The starting design was an antibody Fv against glutaredoxin from Thermodesulfobacteriota, a member of a family of small redox proteins. It sat with its third heavy-chain loop running along the edge of a target strand.

Target sequence: MLNRHTLPPERVADARKESLAGEEAWKLLAGAREILVAKGKTYQVFDPRTDSKEAILAQALGRTGNLRAPTLRIGDRLLVGFSDSLYSQLVE

Starting design: VH: EVQLVESGGGLVQPGGSLRLSCAASGFIFSKYNTHWVRQAPGKGLEWVASISSDGSSTSYADSVKGRFTISADTSKNTAYLQMNSLRAEDTAVYYCARSPKNYFDDSGRPLHYFDYWGQGTLVTVSS VL: DIQMTQSPSSLSASVGDRVTITCRASQSIDVFVAWYQQKPGKAPKLLIYSADELYSGVPSRFSGSRSGTDFTLTISSLQPEDFATYYCQQEIYYPLTFGQGTKVEIK

A model of the two together, with the target as the first chain:
Amino acid sequence: MLNRHTLPPERVADARKESLAGEEAWKLLAGAREILVAKGKTYQVFDPRTDSKEAILAQALGRTGNLRAPTLRIGDRLLVGFSDSLYSQLVE
Amino acid sequence: EVQLVESGGGLVQPGGSLRLSCAASGFIFSKYNTHWVRQAPGKGLEWVASISSDGSSTSYADSVKGRFTISADTSKNTAYLQMNSLRAEDTAVYYCARSPKNYFDDSGRPLHYFDYWGQGTLVTVSS
Amino acid sequence: DIQMTQSPSSLSASVGDRVTITCRASQSIDVFVAWYQQKPGKAPKLLIYSADELYSGVPSRFSGSRSGTDFTLTISSLQPEDFATYYCQQEIYYPLTFGQGTKVEIK
């Protein structure tokens, strides 16, 4: 699914101790071309231009309403909640 | 509000034909695959056929291959099941269900769960 | 084809009981199983996908688990509205297949 020539990932919701919630989380998500949201060994792919805000937030936010961690930026894509092993399997 | 509404069921003699419709509303049709799942009286669920929203990919259960054709009309947000050469064992409630197109395993293979189902339409094949 | 063998075919239980339903896949399907609840005269409703992911709006008394090719649906404390028939479904290979169902009845 991911391009074999993927750029190095940039961690977003990370060591700055910032939690993104509500409209702040949406602003980040809405700016991406593609959003991949992992749950366990599966993931879902969203396009913020055609998928509903509600559908995206239902998957991308945790129980507290904050953007799930880790959130990685790879080019114009965001990967939400990917484990190291799931990420490695997709890019390899 | 998400809705899937089946129609076209009825009583038909063996060898006859019926066309079922599944009208979708309240969601973006192109984001989902459409499936027909049937349930014979007092029996369990049996997957029958699937179609991608643009019609480019179809799959059928062996029990219906060559007799049933699934199709979709994206301009009407509607899927169809053309059933020919009907047999008594085709008697069932036929459900329309959707699965999200965007759900994958860790190797990128599509996965399917049915998050919304219509109310079903009864097809009775009897002499 | 992947055969999903569900057990038991029926069970009787009382409100408050812990209920366990098992589904076995005929070959490895990793975690890719969904569970459905169906009440008489109604369409099925999704409870769980990916073996243990609770679908939106489903009560937390429902849970799922996997051990090898054995998948389990658990209702931790049975409620009156939970008397229904339950089905597992493998999510990955065509033909998509369901278990034969487990009817949960009031004792």
């Amino acid at each position: 699914m991911l391009n074999r020539h993927t750029l190095p990932p940039e961690r977003v919701a990370d060591a700055r101790k910032e939690s993104l919630a509500g409209e702040e989380a949406w602003k980040l998500l809405a700016g991406a071309r593609e959003i991949l949201v992992a749950k366990g060994k599966t993931y879902q792919v969203f396009d913020p231009r055609t998928d509903s805000k509600e559908a995206i937030l239902a998957q991308a936010l945790g129980r507290t309403g904050n953007l799930r961690a880790p959130t990685l930026r790879i080019g114009d894509r965001l990967l939400v909640g990917f484990s190291d092993s799931l990420y490695s399997q997709l890019v390899e | 509000e998400v809705q899937l509404v089946e129609s076209g069921g009825g009583l038909v003699q063996p060898g006859g034909s019926l066309r079922l419709s599944c009208a979708a509303s309240g969601f973006i049709f192109s984001k989902y695959n459409t499936h027909w799942v049937r349930q014979a009286p007092g029996k369990g669920l049996e997957w029958v056929a699937s179609i991608s929203s643009d019609g480019s990919s179809t799959s059928y259960a062996d029990s219906v291959k060559g007799r049933f054709t699934i199709s979709a009309d994206t301009s009407k947000n509607t899927a169809y099941l053309q059933m020919n050469s009907l047999r008594a064992e085709d008697t069932a409630v036929y459900y329309c269900a959707r699965s999200p197109k965007n759900y994958f395993d860790d190797s990128g293979r599509p996965l399917h769960y049915f998050d919304y189902w219509g109310q079903g339409t009864l097809v009775t094949v009897s002499s | 084809d992947i055969q999903m063998t569900q057990s038991p075919s029926s069970l009787s239980a009382s409100v408050g009981d812990r209920v366990t339903i098992t589904c076995r896949a005929s070959q490895s399907i990793d975690v890719f199983v969904a569970w459905y609840q169906q009440k008489p005269g109604k369409a099925p409703k999704l409870l769980i996908y990916s073996a243990d992911e609770l679908y939106s709006g489903v009560p937390s008394r429902f849970s799922g688990s996997r051990s090898g090719t054995d998948f389990t649906l658990t209702i931790s404390s049975l409620q009156p509205e939970d008397f229904a028939t339950y089905y597992c479904q493998q999510e990955i290979y065509y033909p998509l297949t369901f278990g034969q169902g487990t009817k949960v009845e009031i004792k």

All structures and outcomes described here were computed, by predicting each complex and assessing its interface, and none was measured. Binder residues are marked HC (heavy chain) or LC (light chain) and numbered sequentially along each chain, not by an antibody scheme. Unmarked residues belong to the target.

In CDR-H3, HC Asn102, HC Phe104 and HC Asp106 made backbone hydrogen bonds with Val45, Tyr43 and Lys41, respectively. On either side, HC Lys31 formed a salt bridge with Asp51 and LC Asp30 formed one with Lys41. Each design below was built on the best so far, the incumbent, and compared with it.

## Design 1

HC p.Phe104Trp enlarged a ring that lay against Tyr43 and Val45. The modelled interface deteriorated sharply, and no reliable pose emerged. The indole may have been too bulky to fit while preserving the backbone pairing.

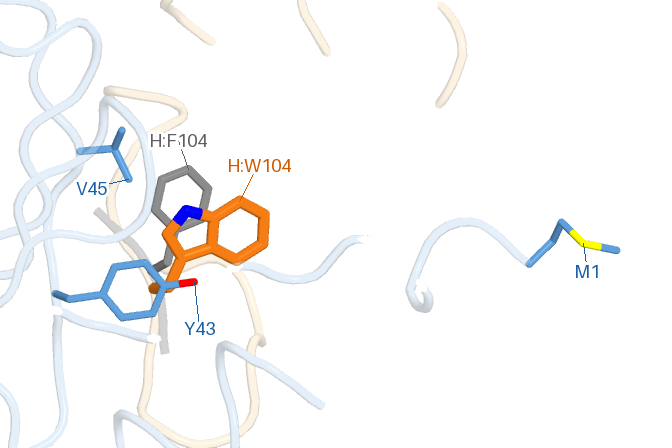
HC p.Phe104Trp beside Met1, Tyr43 and Val45, with the old side chain gray, the new one orange and target residues blue. In every panel, a dashed line is a polar contact in that particular model; the text counts only contacts that most of the models share.

## Design 2

LC p.Asp30Tyr replaced the CDR-L1 salt-bridge partner of Lys41. The modelled interface deteriorated. The tyrosine still rested on Lys41, but the ion pair was gone, as was the hydrogen bond from HC Asn102 to Gln44. An acid probably suited this lysine-bearing loop better.

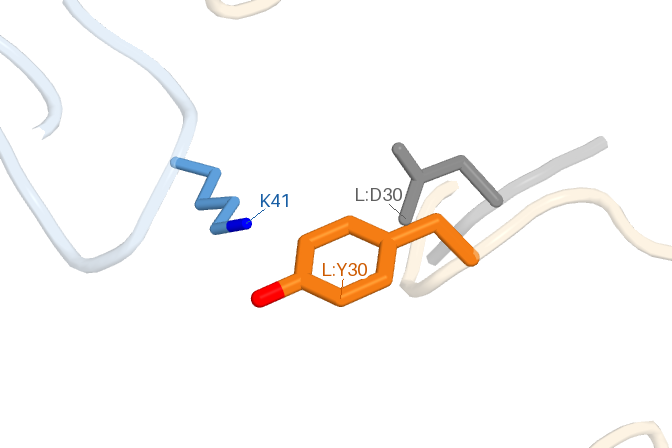
LC p.Asp30Tyr next to Lys41.

## Design 3

HC p.Phe104Tyr added a hydroxyl to the ring on Tyr43 and Val45, LC p.Asp30Ala removed the acid at Lys41, and LC p.Tyr49Phe altered a framework residue that grazed Gln59. A large deterioration followed, leaving the modelled interface without a dependable pose. The added hydroxyl and the missing charge were both plausible causes.

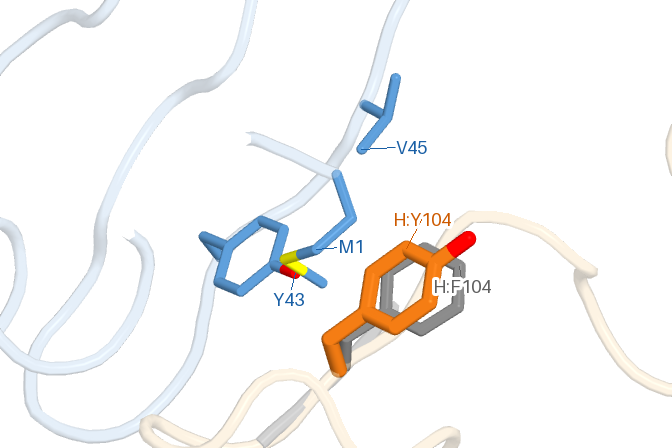
HC p.Phe104Tyr with Met1, Tyr43 and Val45.

## Design 4

HC p.Tyr103Asn removed a ring from Thr42 and Gln44. It came with HC p.Asp106Gln and LC p.Asp30Trp, at the backbone and salt-bridge partners of Lys41. The modelled interface deteriorated badly. With no trustworthy pose, the contacts could not show which change mattered.

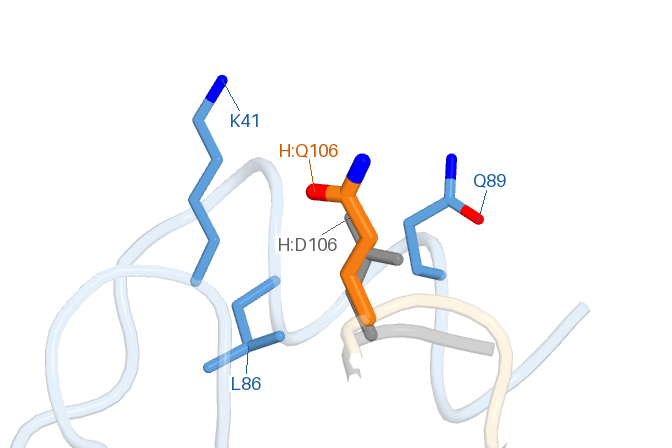
HC p.Asp106Gln near Lys41, Leu86 and Gln89.

## Design 5

Three aromatics changed: HC p.Tyr103Leu over Thr42 and Gln44, HC p.Phe104Tyr over Tyr43 and Val45, and LC p.Phe32Tyr over Thr42. Deterioration of the modelled interface was severe, and the Fv could not be placed with confidence. The tyrosine at HC 104, shared with design 3, was a suspect but was never tested alone.

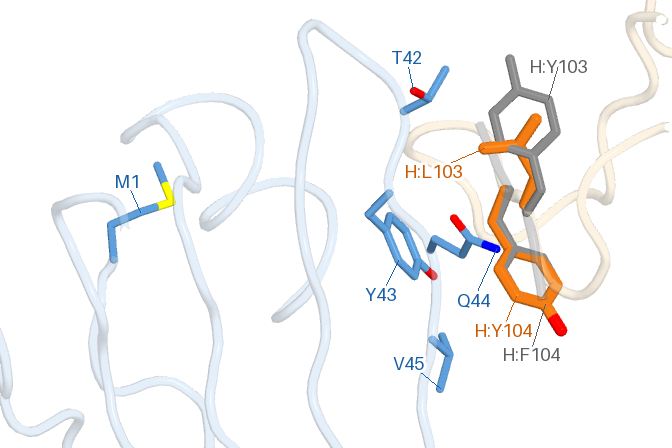
HC p.Phe104Tyr and HC p.Tyr103Leu along Thr42 to Val45, with Met1.

## Design 6

HC p.Gly108Val, HC p.Tyr113Arg and LC p.Val31Ala changed peripheral residues that brushed Met1 and Tyr43, Gln44, and Lys41, respectively. The modelled interface deteriorated, and the pose became uncertain. Such faint contacts did not explain this, although losing a glycine might have strained CDR-H3.

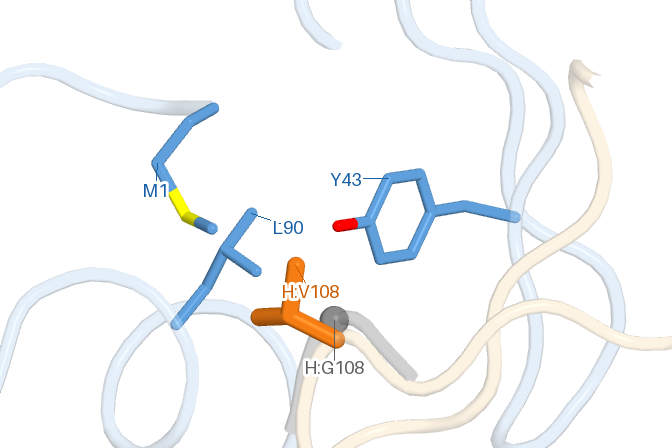
HC p.Gly108Val near Met1, Tyr43 and Leu90.

## Design 7

HC p.Lys31Ala removed the side chain that bonded to Thr50 and Asp51, while HC p.Tyr103Ser shrank the one covering Thr42 and Gln44. The modelled interface deteriorated greatly and had no settled pose. Stripping two separate contact patches at once was probably too costly.

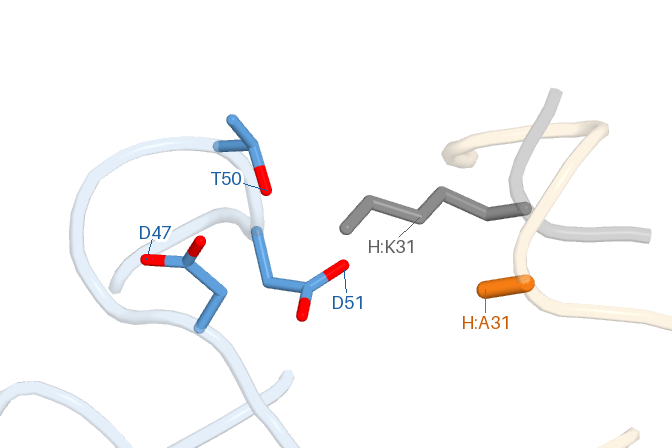
HC p.Lys31Ala facing Asp47, Thr50 and Asp51.

## Design 8

HC p.Tyr103Leu revisited the position over Thr42 and Gln44, and HC p.Asp106Ile replaced an acid that held Lys41 through its backbone. The modelled interface improved, making this the incumbent.

HC Ile106 kept the backbone bond and nestled against Tyr43 and the helix residues Leu86, Gln89 and Leu90, while HC Leu103 touched the strand only lightly. Covering this largely nonpolar patch probably outweighed a few contacts lost elsewhere, though neither change was tested alone.

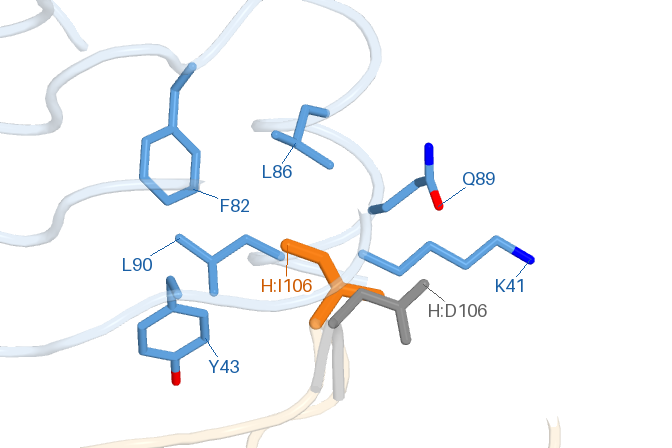
HC p.Asp106Ile among Lys41, Tyr43, Phe82, Leu86, Gln89 and Leu90.

## Design 9

LC p.Tyr49Ala truncated a framework tyrosine that, in the incumbent, hydrogen-bonded to Lys39. The modelled interface improved, and the change was carried forward with the previous pair. The alanine made no lasting target contact, while HC Lys31 regained its packing on Thr50. The contacts did not fully explain the gain; removing the ring may have let the Fv settle more closely.

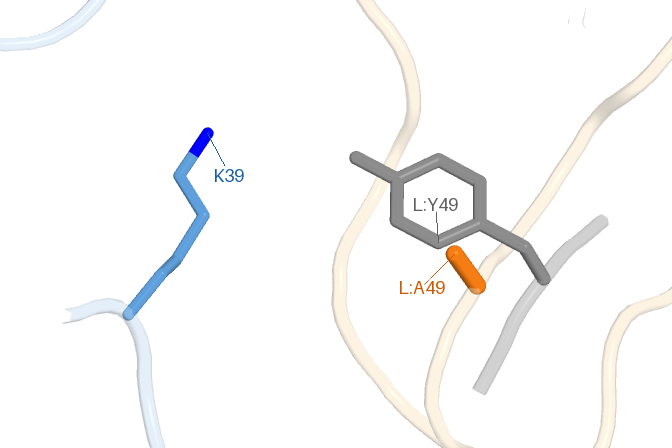
LC p.Tyr49Ala beside Lys39.

## Design 10

HC p.Leu111Met and LC p.Phe32Trp changed two residues resting on Thr42, and LC p.Asp30Glu lengthened the acid paired with Lys41. Here the modelled interface deteriorated markedly.

The tryptophan reached both Lys41 and Thr42, but the methionine only skimmed Thr42 and the glutamate lost steady contact. Farther away, HC Lys31 left Thr50, suggesting that the whole Fv had shifted.

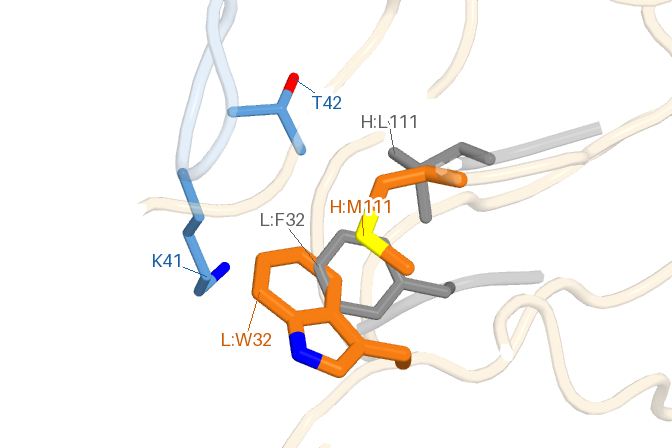
LC p.Phe32Trp and HC p.Leu111Met around Lys41 and Thr42.

## Design 11

HC p.Phe104Ile put a branched aliphatic side chain in place of the ring on Tyr43 and Val45. The modelled interface deteriorated steeply, with no credible pose. Together with design 1, this suggested that the site needed phenylalanine's size and flat shape as well as its hydrophobicity.

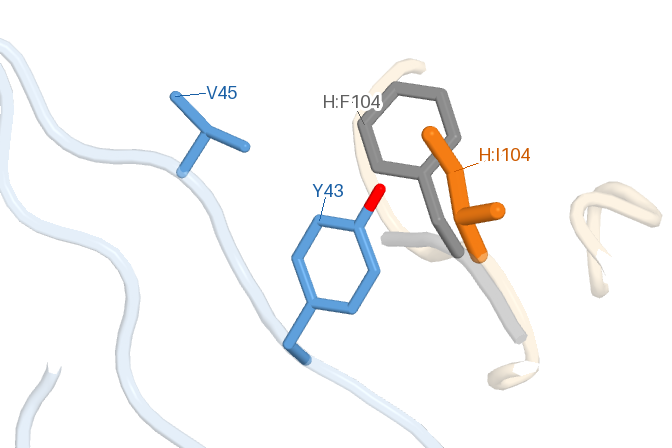
HC p.Phe104Ile against Tyr43 and Val45.

## Design 12

HC p.Lys31Tyr replaced the partner of Thr50 and Asp51, HC p.Asn102Leu removed an amide bonded to the Val45 backbone, and LC p.Ser50His enlarged a residue just reaching Thr42. Overall, the modelled interface deteriorated.

The tyrosine hydrogen-bonded to the backbones of Thr50 and Ser52, the histidine leaned on Thr42, and HC Lys101 took over the Asp51 salt bridge. The leucine kept the backbone pairing with Val45 but could not supply the side-chain bond, a possible cost that the new contacts did not offset.

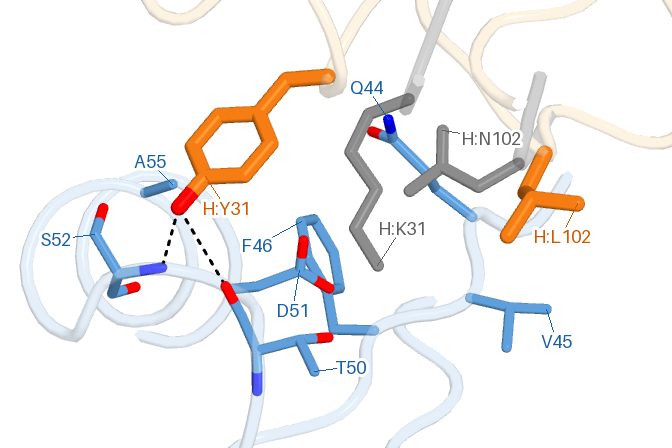
HC p.Lys31Tyr and HC p.Asn102Leu with Gln44, Val45, Thr50, Asp51, Ser52 and Ala55.

## Design 13

HC p.Leu103Pro changed a residue now lying on Gln44, and HC p.Ile106Gly deleted the side chain touching Tyr43 and the helix. The modelled interface deteriorated drastically, and no pose was convincing. Proline could have distorted the paired backbone, while glycine would have left the nonpolar patch uncovered.

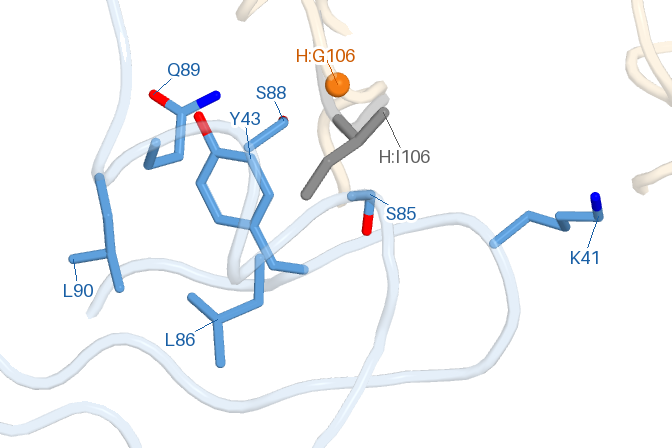
HC p.Ile106Gly opposite Lys41, Tyr43, Leu86, Gln89 and Leu90.

## Design 14

LC p.Val31Ile altered a residue then packed against Lys41, LC p.Phe32Met one against Thr42, and LC p.Ser50Thr one at the fringe of Thr42. The modelled interface improved, and all three changes joined the incumbent.

The isoleucine contacted Lys39 and Thr42, the methionine stayed on Thr42, and the threonine hydrogen-bonded to Lys39. LC Asp52 and LC Glu53 gained salt bridges to Lys39, while LC Asp30 exchanged its Lys41 salt bridge for a bond to that residue's backbone. Enclosing Lys39 probably drove the gain, which could not be assigned to one change.

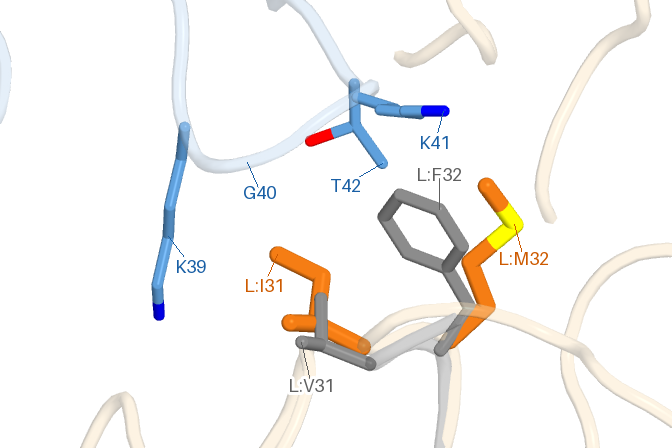
LC p.Val31Ile and LC p.Phe32Met beside Lys39 to Thr42, with the old binder laid onto the new pose.

## Design 15

HC p.Asn102Asp put a charge on the residue touching Gln44 and bonded to Val45, and HC p.Phe104Trp again enlarged the ring on Tyr43 and Val45. The modelled interface deteriorated heavily and lacked a reliable pose. Tryptophan alone had done as much in design 1, so the aspartate's effect remained unknown.

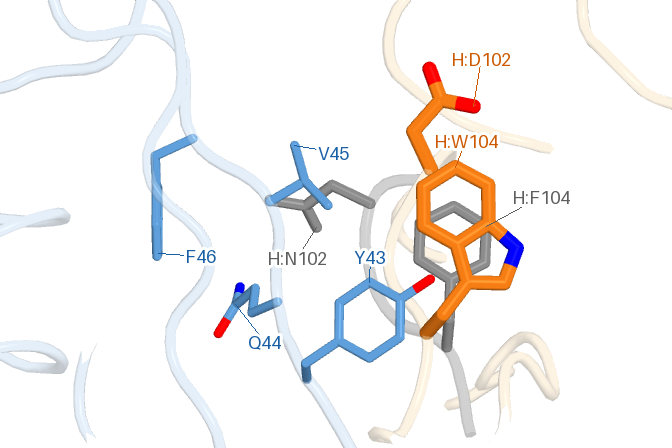
HC p.Phe104Trp and HC p.Asn102Asp along Tyr43 to Phe46, with the variant laid onto the earlier design's pose.

## Design 16

HC p.Asn102Leu removed the amide at Val45, HC p.Tyr113Ile replaced a ring grazing Gln44, and LC p.Ile31Trp enlarged the residue on Lys39 and Thr42. The result was a large deterioration of the modelled interface.

The leucine again lacked the side-chain bond, and the isoleucine made no steady contact. The tryptophan lay on Lys41 instead, LC Asp30 lost its hold there, and LC Thr50 lost a hydrogen bond to Lys39. The bulky ring may have disrupted the light chain's fit.

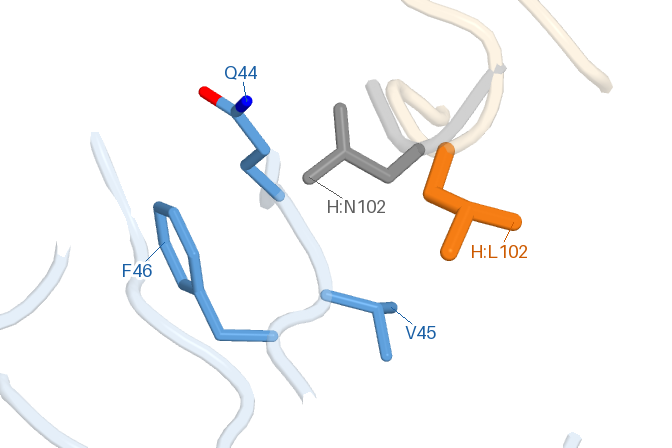
HC p.Asn102Leu beside Gln44, Val45 and Phe46.

## What the predictions favor

Design 14 was the best overall, with a confidently modelled interface greatly improved over the start. It carried HC p.Tyr103Leu, HC p.Asp106Ile, LC p.Val31Ile, LC p.Phe32Met, LC p.Tyr49Ala and LC p.Ser50Thr.

Final design: VH: EVQLVESGGGLVQPGGSLRLSCAASGFIFSKYNTHWVRQAPGKGLEWVASISSDGSSTSYADSVKGRFTISADTSKNTAYLQMNSLRAEDTAVYYCARSPKNLFDISGRPLHYFDYWGQGTLVTVSS VL: DIQMTQSPSSLSASVGDRVTITCRASQSIDIMVAWYQQKPGKAPKLLIATADELYSGVPSRFSGSRSGTDFTLTISSLQPEDFATYYCQQEIYYPLTFGQGTKVEIK

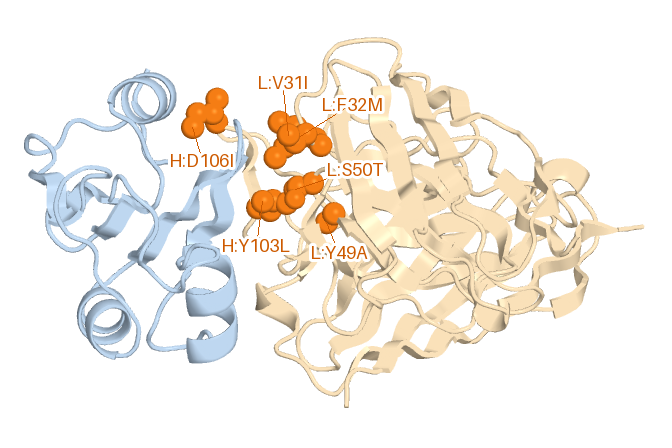
The final complex, with the target pale blue, the binder pale orange and side chains that differ from the start as orange spheres.

The predictions favored a CDR-H3 paired through its backbone with Lys41, Tyr43 and Val45. It did best with phenylalanine at HC 104, asparagine at HC 102 for an extra bond to Val45, and a nonpolar isoleucine at HC 106 against Leu86, Gln89 and Leu90. Leucines at HC 103 and HC 111 covered Gln44 and Thr42, and lysine at HC 31 answered Asp51.

On the light chain, they favored aspartate at LC 30, medium-sized nonpolar residues at LC 31 and LC 32, and a small residue at LC 49. Lys39 was best met by threonine at LC 50 and acids at LC 52 and LC 53.

The clearest things to avoid were replacing HC Phe104 and putting an aromatic ring at LC 30. Tryptophan elsewhere in CDR-L1, loss of the HC 102 amide, and small or proline residues at HC 103 and HC 106 also looked unfavorable, but were seen only alongside other changes.